Side-chain swaps in an antibody Fv modelled against holo-[acyl-carrier-protein] synthase

The target was holo-[acyl-carrier-protein] synthase from Candidatus Pelagibacterales, an enzyme of the family that attaches a phosphopantetheine arm to acyl carrier protein. The site was a mostly helical surface where basic and hydrophobic side chains lay close together.

Target sequence: MRIVGIGVDIIENKRIKNSLKNLKFRKRIYSTKELAQSSLSKNKVGFFSKRFAAKEAFAKALGTGFSGNLNFKDIEIVNDKKGKPYYLKSKKISKIIHKNFNIKKYNCFLSISDEKDYSTAFTIIQSI

Starting antibody Fv: VH: QVQLQQPGTDLVKPGASVKLSCKASGYFIRFYDLHWVKQRPGQGLEWIGNIDLFDGKTNQNEKFKNKATLTVDKSSSTAYMHLSSLTSEDSAVYYCAIDNGYSLYWGQGTTLTVSS VL: DIVMTQSQKFMSTSVGDRVSVTCKASQNVGNYVAWYQQKPGQSPKALIYSASSRASGVPDRFTGSGSGTDFTLTISDVQSEDLTEYFCEQNSKTPLTFGGGTKLEIK

Modelled complex:
């Protein structure tokens, strides 16, 4: 087992708040599942800010950013039954990790923290 | 903060073509639409069209369909408007503007003069 | 196309006055109206979006009202720097269309 990538991102919640009025922005950045989950959140700005930071952190952990065919909404954050956020595995993401790191088995770890004005996310990609 | 850089002036002859540029920058700039607007003295503002800075898709005012062609260099977020078959009617200030989802943020404009 | 009409091209006012600039849409545009200020030789700057919301940094003496077809920009306590031109815009449907402008002048 080895760590093949790490990424961290911090975003000012106000930047997300200002852009959330734009439906095109929302649909481009967030998946249909994430948009649906947002209806359950009491703090929509925080919900979207944390996920934006998590997507950026993931792209940084890849070392490529959002280049080629990787889009923000391809990186989905979901919650388990206890409310813990994690990255949803998908065939597209697995292909990108395999192409980038030459690995088939991997774990992606996510940690999110926030304050009134900021959200941050930390990502580890580990080969198995 | 959004920033838009347009050349200040351009002088061209009737019948020629010109390519006007607008370099856009900002944290979320690649996710927005960029609009082009024409302003002649005393004639107000006319919307020419827009281009999605992310995927290059355009919407154009039918009035300008055969006059203007909108393109973008996605890597630099530089939008271009090609104006063809120029006449004195094309002499105007041409603005680019970023649509942030609720209003337009305008560049300084390029003054195009079509003179024989 | 949706026609935006500003029936008064010029309006006379004095510093300290209250003035209202009107804009009428040829069809229902909901609240999808913005107001812009343009000083001579400058590009337009947003004042109001969504008919009544002030853009960032805009003094509270600027207020917008209306919905559907009839819209108003009101300037309370007019300042000398407010004696310039104002445009409405609808952004409900393409093509985006603008009013013809209203110039505020000193009385």
């Amino acid at each position: 087992m080895r760590i093949v990538g790490i990424g961290v991102d911090i975003i000012e919640n106000k930047r997300i708040k200002n852009s959330l009025k734009n439906l095109k922005f929302r649909k481009r950045i967030y998946s249909t599942k994430e948009l649906a989950q947002s209806s359950l959140s009491k703090n929509k700005v925080g919900f979207f800010s944390k996920r934006f930071a998590a997507k950026e952190a993931f792209a940084k952990a890849l070392g490529t950013g959002f280049s080629g065919n990787l889009n923000f909404k391809d990186i989905e954050i979901v919650n388990d039954k206890k409310g813990k956020p994690y990255y949803l595995k998908s065939k597209k993401i697995s292909k990108i990790i395999h192409k980038n790191f030459n690995i088939k088995k991997y774990n992606c770890f996510l940690s999110i923290s926030d304050e009134k004005d900021y959200s941050t996310a930390f990502t580890i990609i580990q080969s198995i | 903060q959004v920033q838009l850089q347009q050349p200040g002036t351009d002088l061209v002859k009737p019948g020629a073509s010109v390519k006007l540029s607008c370099k856009a920058s900002g944290y979320f700039i690649r996710f927005y639409d960029l609009h082009w607007v024409k302003q002649r003295p005393g004639q107000g503002l006319e919307w020419i069209g827009n281009i999605d800075l992310f995927d290059g898709k355009t919407n154009q005012n039918e009035k300008f369909k055969n006059k203007a062609t909108l393109t973008v260099d996605k890597s630099s977020s530089t939008a271009y408007m090609h104006l063809s078959s120029l006449t004195s009617e094309d002499s105007a200030v041409y603005y680019c503007a970023i649509d942030n989802g609720y209003s337009l943020y305008w560049g300084q404009g390029t003054t195009l003069t079509v003179s024989s | 196309d949706i026609v935006m009409t500003q029936s008064q091209k010029f309006m006379s006012t004095s510093v300290g006055d209250r003035v209202s600039v009107t804009c009428k849409a040829s069809q229902n545009v909901g609240n999808y109206v913005a107001w812009y200020q343009q000083k001579p030789g400058q590009s337009p700057k947003a004042l109001i979006y969504s008919a009544s919301s002030r853009a960032s940094g805009v003094p509270d003496r600027f207020t917008g009202s209306g919905s559907g077809t009839d819209f108003t920009l009101t300037i309370s306590d007019v300042q000398s720097e407010d004696l310039t031109e104002y445009f409405c815009e609808q952004n409900s449907k393409t093509p985006l269309t603008f009013g013809g402008g209203t110039k505020l002048e000193i009385k």

Residues are numbered sequentially along each chain, not by an antibody convention. All structures and binding outcomes here were computational predictions, and none was measured.

In the starting model, heavy-chain Y27, F28 and F31 of CDR-H1 covered a patch that included target I11, I16, F25, I29, F52 and F72, while heavy-chain Y32 hydrogen-bonded to target S19. Heavy-chain D33, D52 and D55 formed salt bridges with target K24, R28 or both, and heavy-chain F54 leaned on that arginine. Heavy-chain Y102 and light-chain Y49 met target K21. This design was the first running best.

1. Heavy-chain Y27W and F31Y, combined with light-chain framework Y49H, ranked far worse than the start. The swaps enlarged two CDR-H1 rings and replaced the tyrosine that had hydrogen-bonded to target K21. The variant could not be placed reliably on the target, and no single swap could be blamed.

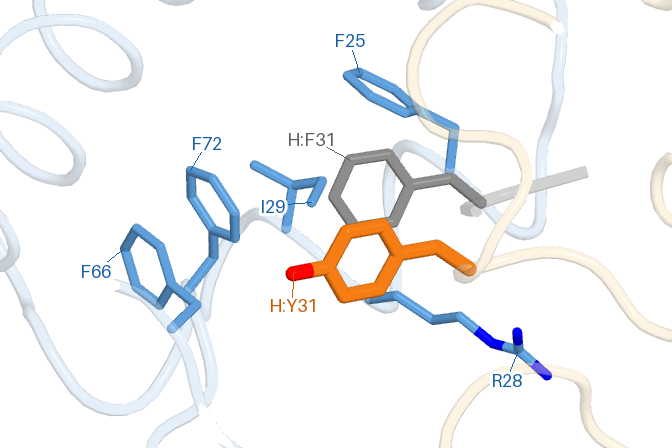
Heavy-chain F31Y is shown with target F25, R28, I29, F66 and F72, with the old side chain gray, the new one orange and the target blue. Each close-up shows one of several predicted models, with close polar atoms joined by dashes; some don't hold up in repeat predictions, and the text doesn't count them.

2. Heavy-chain F31Y alone also scored far below the start. The phenylalanine had nestled among target F25, R28, I29 and F72, whereas tyrosine gave no dependable binding geometry. The added hydroxyl probably found neither room nor a polar partner in this largely hydrophobic pocket.

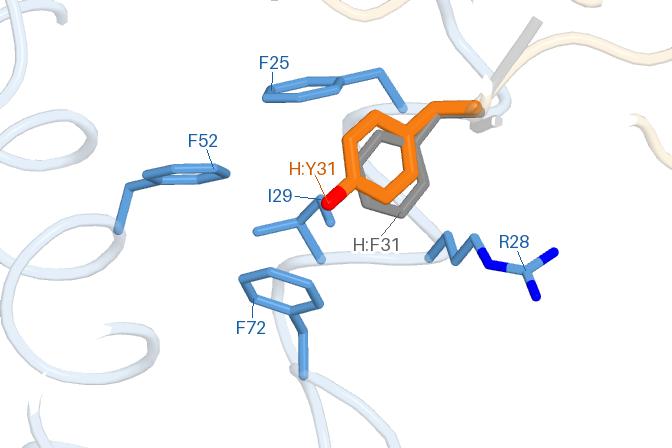
Heavy-chain F31Y is shown with target F25, R28, I29, F52 and F72.

3. Heavy-chain Y27V ranked worse than the start. Tyrosine had lain against target I11, R15 and F52, and with valine the placement of the antibody became uncertain. A short, branched side chain presumably could not span the same surface.

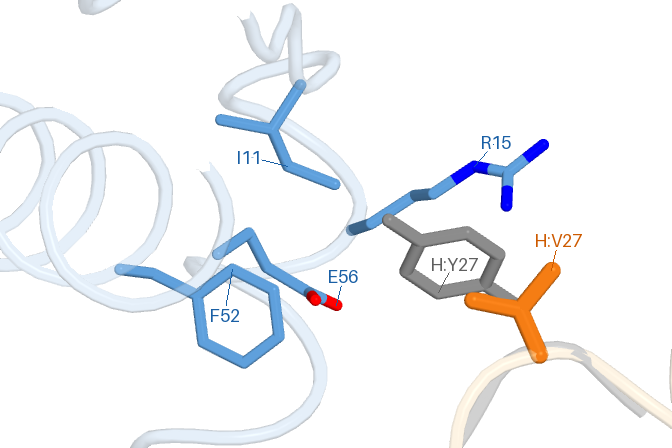
Heavy-chain Y27V is shown near target I11, R15, F52 and E56, with the variant laid onto the earlier pose.

4. Heavy-chain Y27V, F54Y and D99N together scored far below the start. Besides shortening position 27, they added a hydroxyl to the CDR-H2 ring beside target R28 and neutralized a CDR-H3 aspartate that grazed target N22. No trustworthy complex emerged, and the effects of the two added swaps could not be separated.

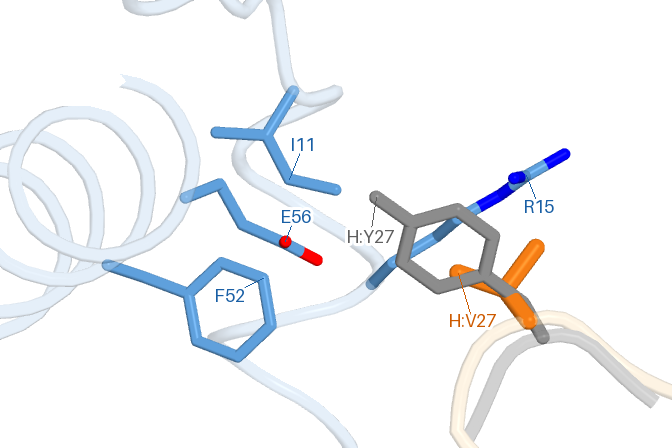
Heavy-chain Y27V is shown with target I11, R15, F52 and E56.

5. Heavy-chain D55N, in CDR-H2, was predicted to be beneficial and became the running best. The salt bridge to target R28 dwindled to a glancing contact, but heavy-chain Y32 settled against target N22 and F25, and heavy-chain D99 gained a backbone hydrogen bond to that asparagine. Since heavy-chain D52 already paired with the arginine, a second carboxylate may have been dispensable, and removing it may have let the loops seat better.

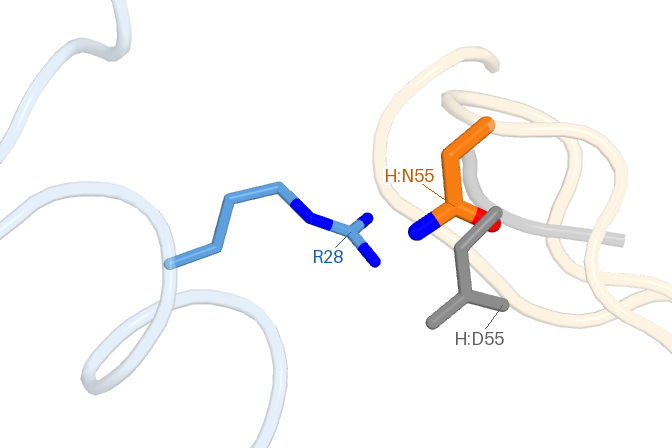
Heavy-chain D55N is shown with target R28.

6. Heavy-chain F28L scored below the running best. Phenylalanine had reached target R15, I16, S19, F25 and F52, while leucine kept only F25 and F52. Hydrophobicity alone was apparently insufficient without the breadth of the ring.

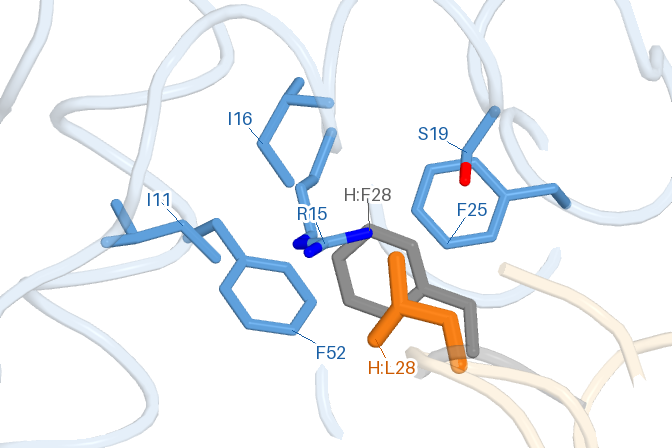
Heavy-chain F28L is shown with target I11, R15, I16, S19, F25 and F52.

7. Heavy-chain Y32F was predicted to be deleterious. The ring stayed against target N22 and F25, but the hydrogen bond to target S19 disappeared with the hydroxyl. In this background, nothing appeared to compensate for that bond.

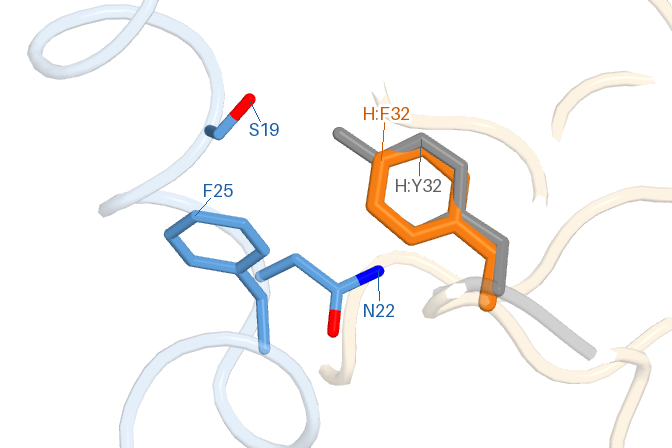
Heavy-chain Y32F is shown with target S19, N22 and F25.

8. Heavy-chain F31V ranked far worse than the running best. Phenylalanine had filled the pocket of target F25, R28, I29 and F72, with a backbone hydrogen bond to R28, but valine left the complex poorly defined. Taken with the tyrosine result, this suggested a closely fitted pocket that needed a full, nonpolar ring.

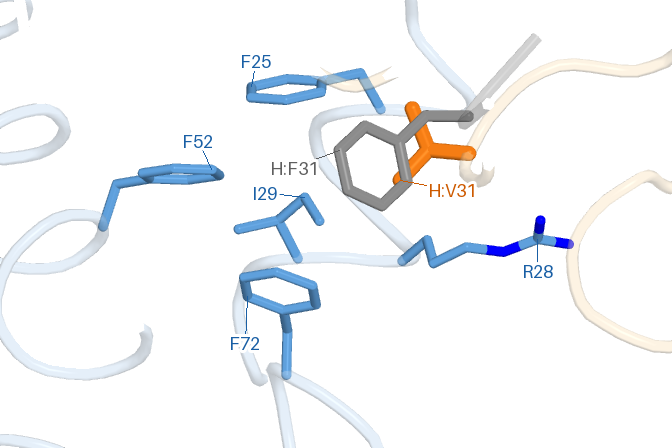
Heavy-chain F31V is shown with target F25, R28, I29, F52 and F72.

9. Heavy-chain D52L, N100I and G101A together scored below the running best. Leucine still touched target R28 but could not keep the aspartate's salt bridges to it and to K24. In CDR-H3, isoleucine made no lasting contact, and alanine, like glycine, only brushed target N22. New contacts elsewhere, including a salt bridge from heavy-chain D33 to target R28, came with the loss of the heavy-chain D99 backbone bond. The missing charge was a plausible cause, though it was not tested alone.

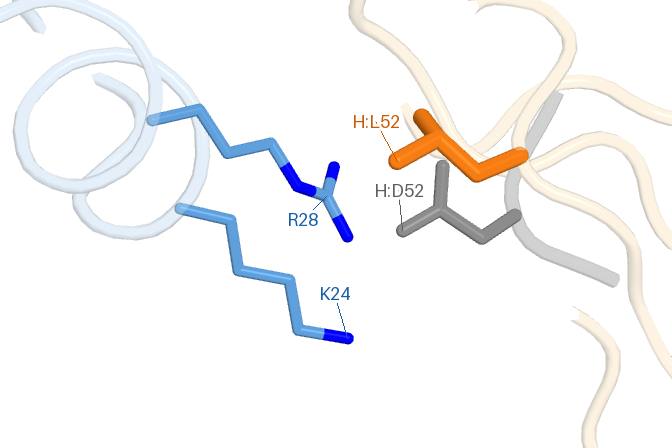
Heavy-chain D52L is shown with target K24 and R28.

10. Heavy-chain F28I ranked worse than the running best. Like leucine, isoleucine retained target F25 and F52 but let go of R15, I16 and S19. Moving the branch point evidently did not restore the reach of the ring.

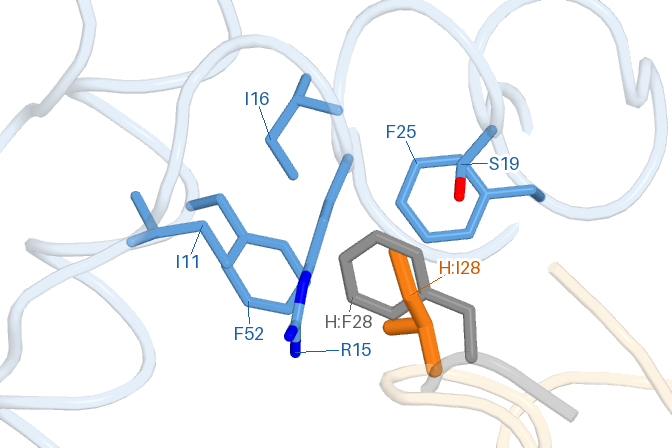
Heavy-chain F28I is shown with target I11, R15, I16, S19, F25 and F52.

11. Heavy-chain G101E scored far above the running best and replaced it, with D55N retained. Glycine had only skimmed target N22, whereas the new residue formed a main-chain to main-chain hydrogen bond with target K21. Glutamate may have steadied CDR-H3 and suited the basic surroundings, but it showed no salt bridge, and the contacts only partly explained so large a gain.

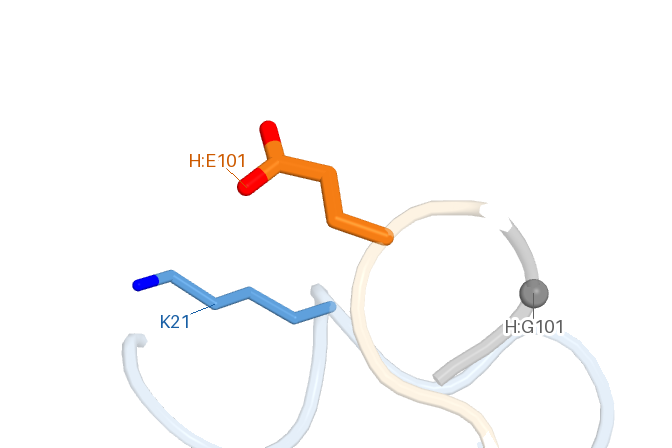
Heavy-chain G101E is shown with target K21, with the old binder laid onto the new pose.

12. Heavy-chain F28L, now in the G101E background, ranked far worse than the running best. Leucine again lost target R15, I16 and S19, and this time the salt bridge between heavy-chain D33 and target K24 also broke. The gain in CDR-H3 had apparently not made the ring dispensable.

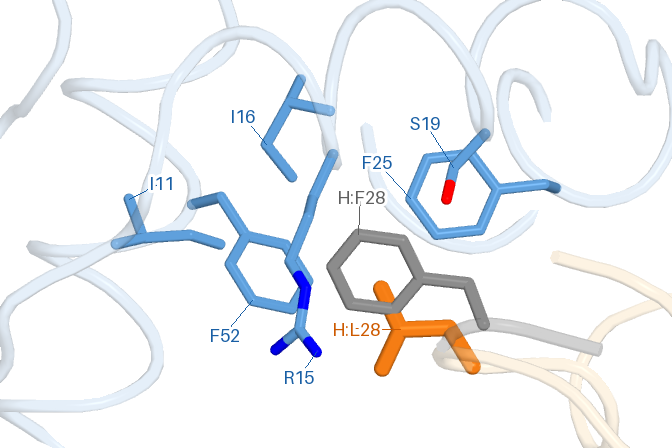
Heavy-chain F28L is shown with target I11, R15, I16, S19, F25 and F52.

13. Heavy-chain F31N, Y32D and E101R were jointly predicted to be strongly deleterious. No credible binding arrangement remained. Small polar residues had replaced both rings flanking target F25, and a positive charge had entered the position beside target K21. Any of these could have contributed.

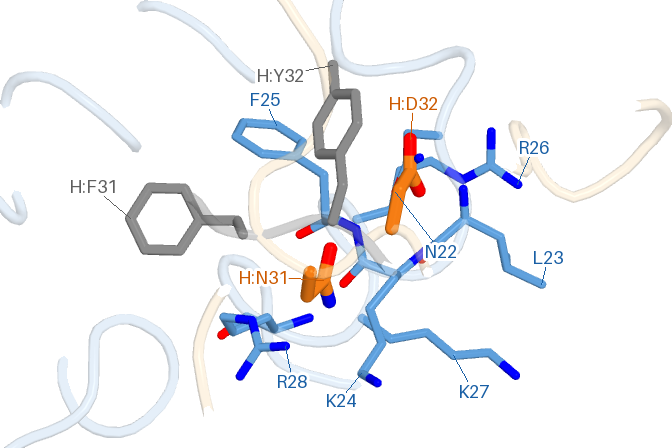
Heavy-chain F31N and Y32D are shown near target N22 through R28, with the variant laid onto the earlier pose.

14. Heavy-chain Y27D scored far below the running best. Tyrosine had touched target I11 and both lain along and hydrogen-bonded to R15. Aspartate made a salt bridge with R15 but lost I11. Heavy-chain R30 gained a salt bridge to target E56, yet heavy-chain Y32 parted from target S19 and F25, and the heavy-chain D99 backbone bond vanished. The new ion pairs seemed a poor exchange for a ring that helped position the loop.

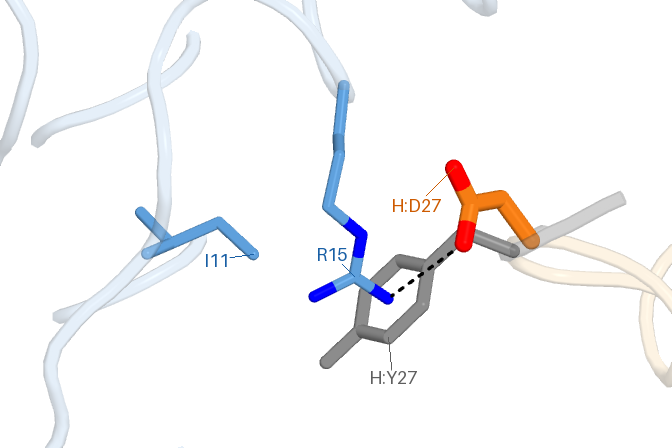
Heavy-chain Y27D is shown with target I11 and R15.

15. Heavy-chain Y32F, D99N and N100M together ranked better and were carried forward as the running best. Phenylalanine lay against target S19, N22 and F25, and asparagine preserved the backbone bond to N22. Methionine extended across target N18 and K21, where its predecessor had scarcely reached the lysine. Heavy-chain D33 traded its salt bridge to target K24 for a hydrogen bond to N22, and heavy-chain F28 took over target I11 from Y27. The methionine's added surface may have offset the missing hydroxyl, but no swap could be credited individually, and Y32F alone had ranked worse in an earlier background.

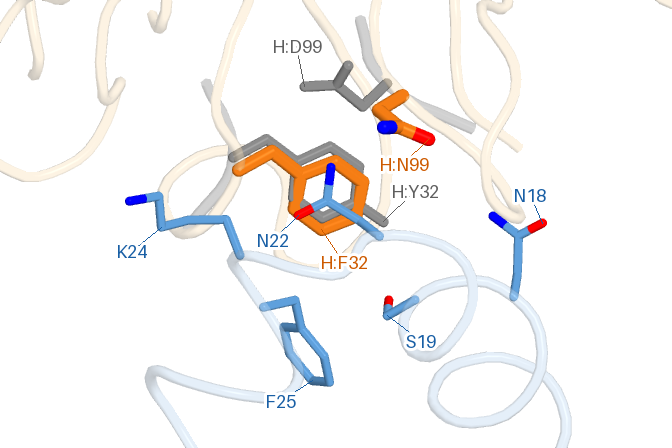
Heavy-chain Y32F and D99N are shown with target N18, S19, N22, K24 and F25.

16. Heavy-chain F31M, F32L and F54D scored far below the running best. They removed the rings from the pocket lined by target F25, I29 and F72, from the surface around S19 and N22, and from alongside R28. The resulting complex was too uncertain to interpret. Flexible or acidic replacements probably could not reproduce the flat packing surfaces, though their separate costs were unknown.

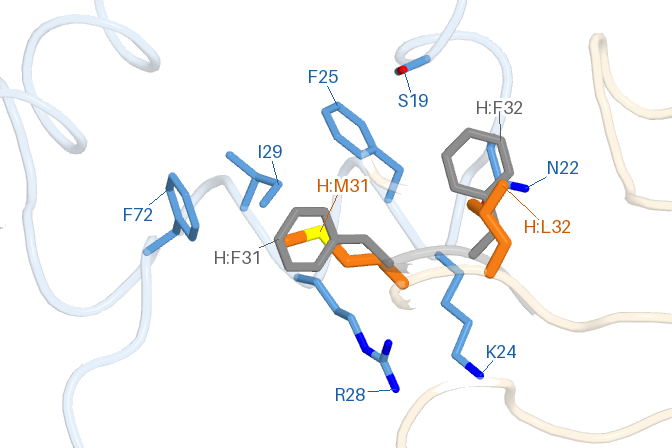
Heavy-chain F31M and F32L are shown with target S19, N22, K24, F25, R28, I29 and F72.

17. Heavy-chain F32K ranked far worse than the running best. Phenylalanine had covered target S19, N22 and F25, but lysine found no stable partner and the antibody shifted. Salt bridges appeared elsewhere, while heavy-chain Y27 lost its hydrogen bond to target R15 and heavy-chain F31 lost hold of target R28. A flexible cation was probably ill-suited to a packing position on an already basic surface.

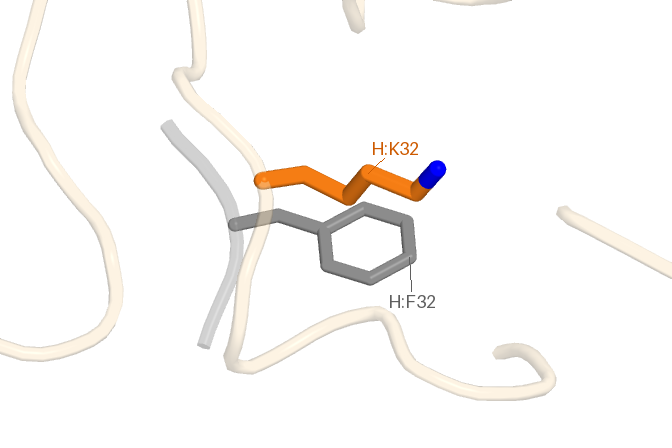
Heavy-chain F32K is shown with the old binder laid onto the new pose and no target residue close enough to draw.

The best design overall was variant 15, carrying heavy-chain Y32F, D55N, D99N, N100M and G101E with an unchanged light chain. It ranked far better than the start, and its interface was predicted with confidence.

Final antibody Fv: VH: QVQLQQPGTDLVKPGASVKLSCKASGYFIRFFDLHWVKQRPGQGLEWIGNIDLFNGKTNQNEKFKNKATLTVDKSSSTAYMHLSSLTSEDSAVYYCAINMEYSLYWGQGTTLTVSS VL: DIVMTQSQKFMSTSVGDRVSVTCKASQNVGNYVAWYQQKPGQSPKALIYSASSRASGVPDRFTGSGSGTDFTLTISDVQSEDLTEYFCEQNSKTPLTFGGGTKLEIK

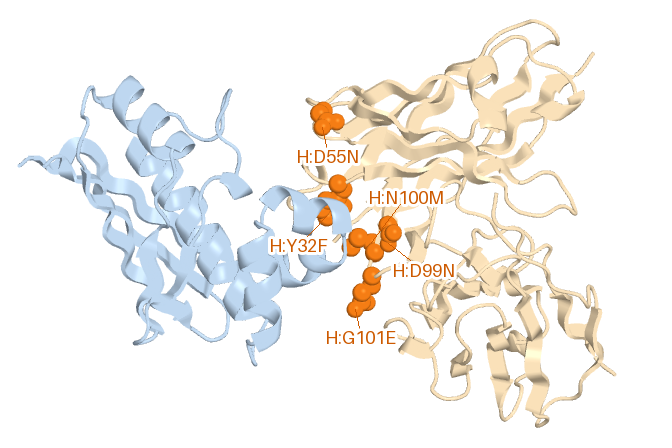
The whole final complex is shown with the target pale blue, the binder pale orange and the side chains that differ from the start as orange spheres.

Against this target, the predictions favored an aromatic heavy-chain CDR-H1: tyrosine at 27 along target R15, phenylalanine at 28 across I11, I16, F25 and F52, and phenylalanine at 31 among F25, R28, I29 and F72. Heavy-chain position 32 suited a ring as well, with phenylalanine favored only in a variant that also carried the CDR-H3 swaps.

Around this core, the favored heavy chain kept D52 paired with target K24 and R28, F54 beside R28, and a neutral asparagine at 55. In CDR-H3, the predictions most clearly supported glutamate at 101 next to target K21, while N99 at target N22 and M100 over N18 and K21 were supported only in combination. They argued against shrinking the CDR-H1 rings, adding a hydroxyl at heavy-chain 31, placing lysine at 32, or giving up aromatic packing to gain a salt bridge.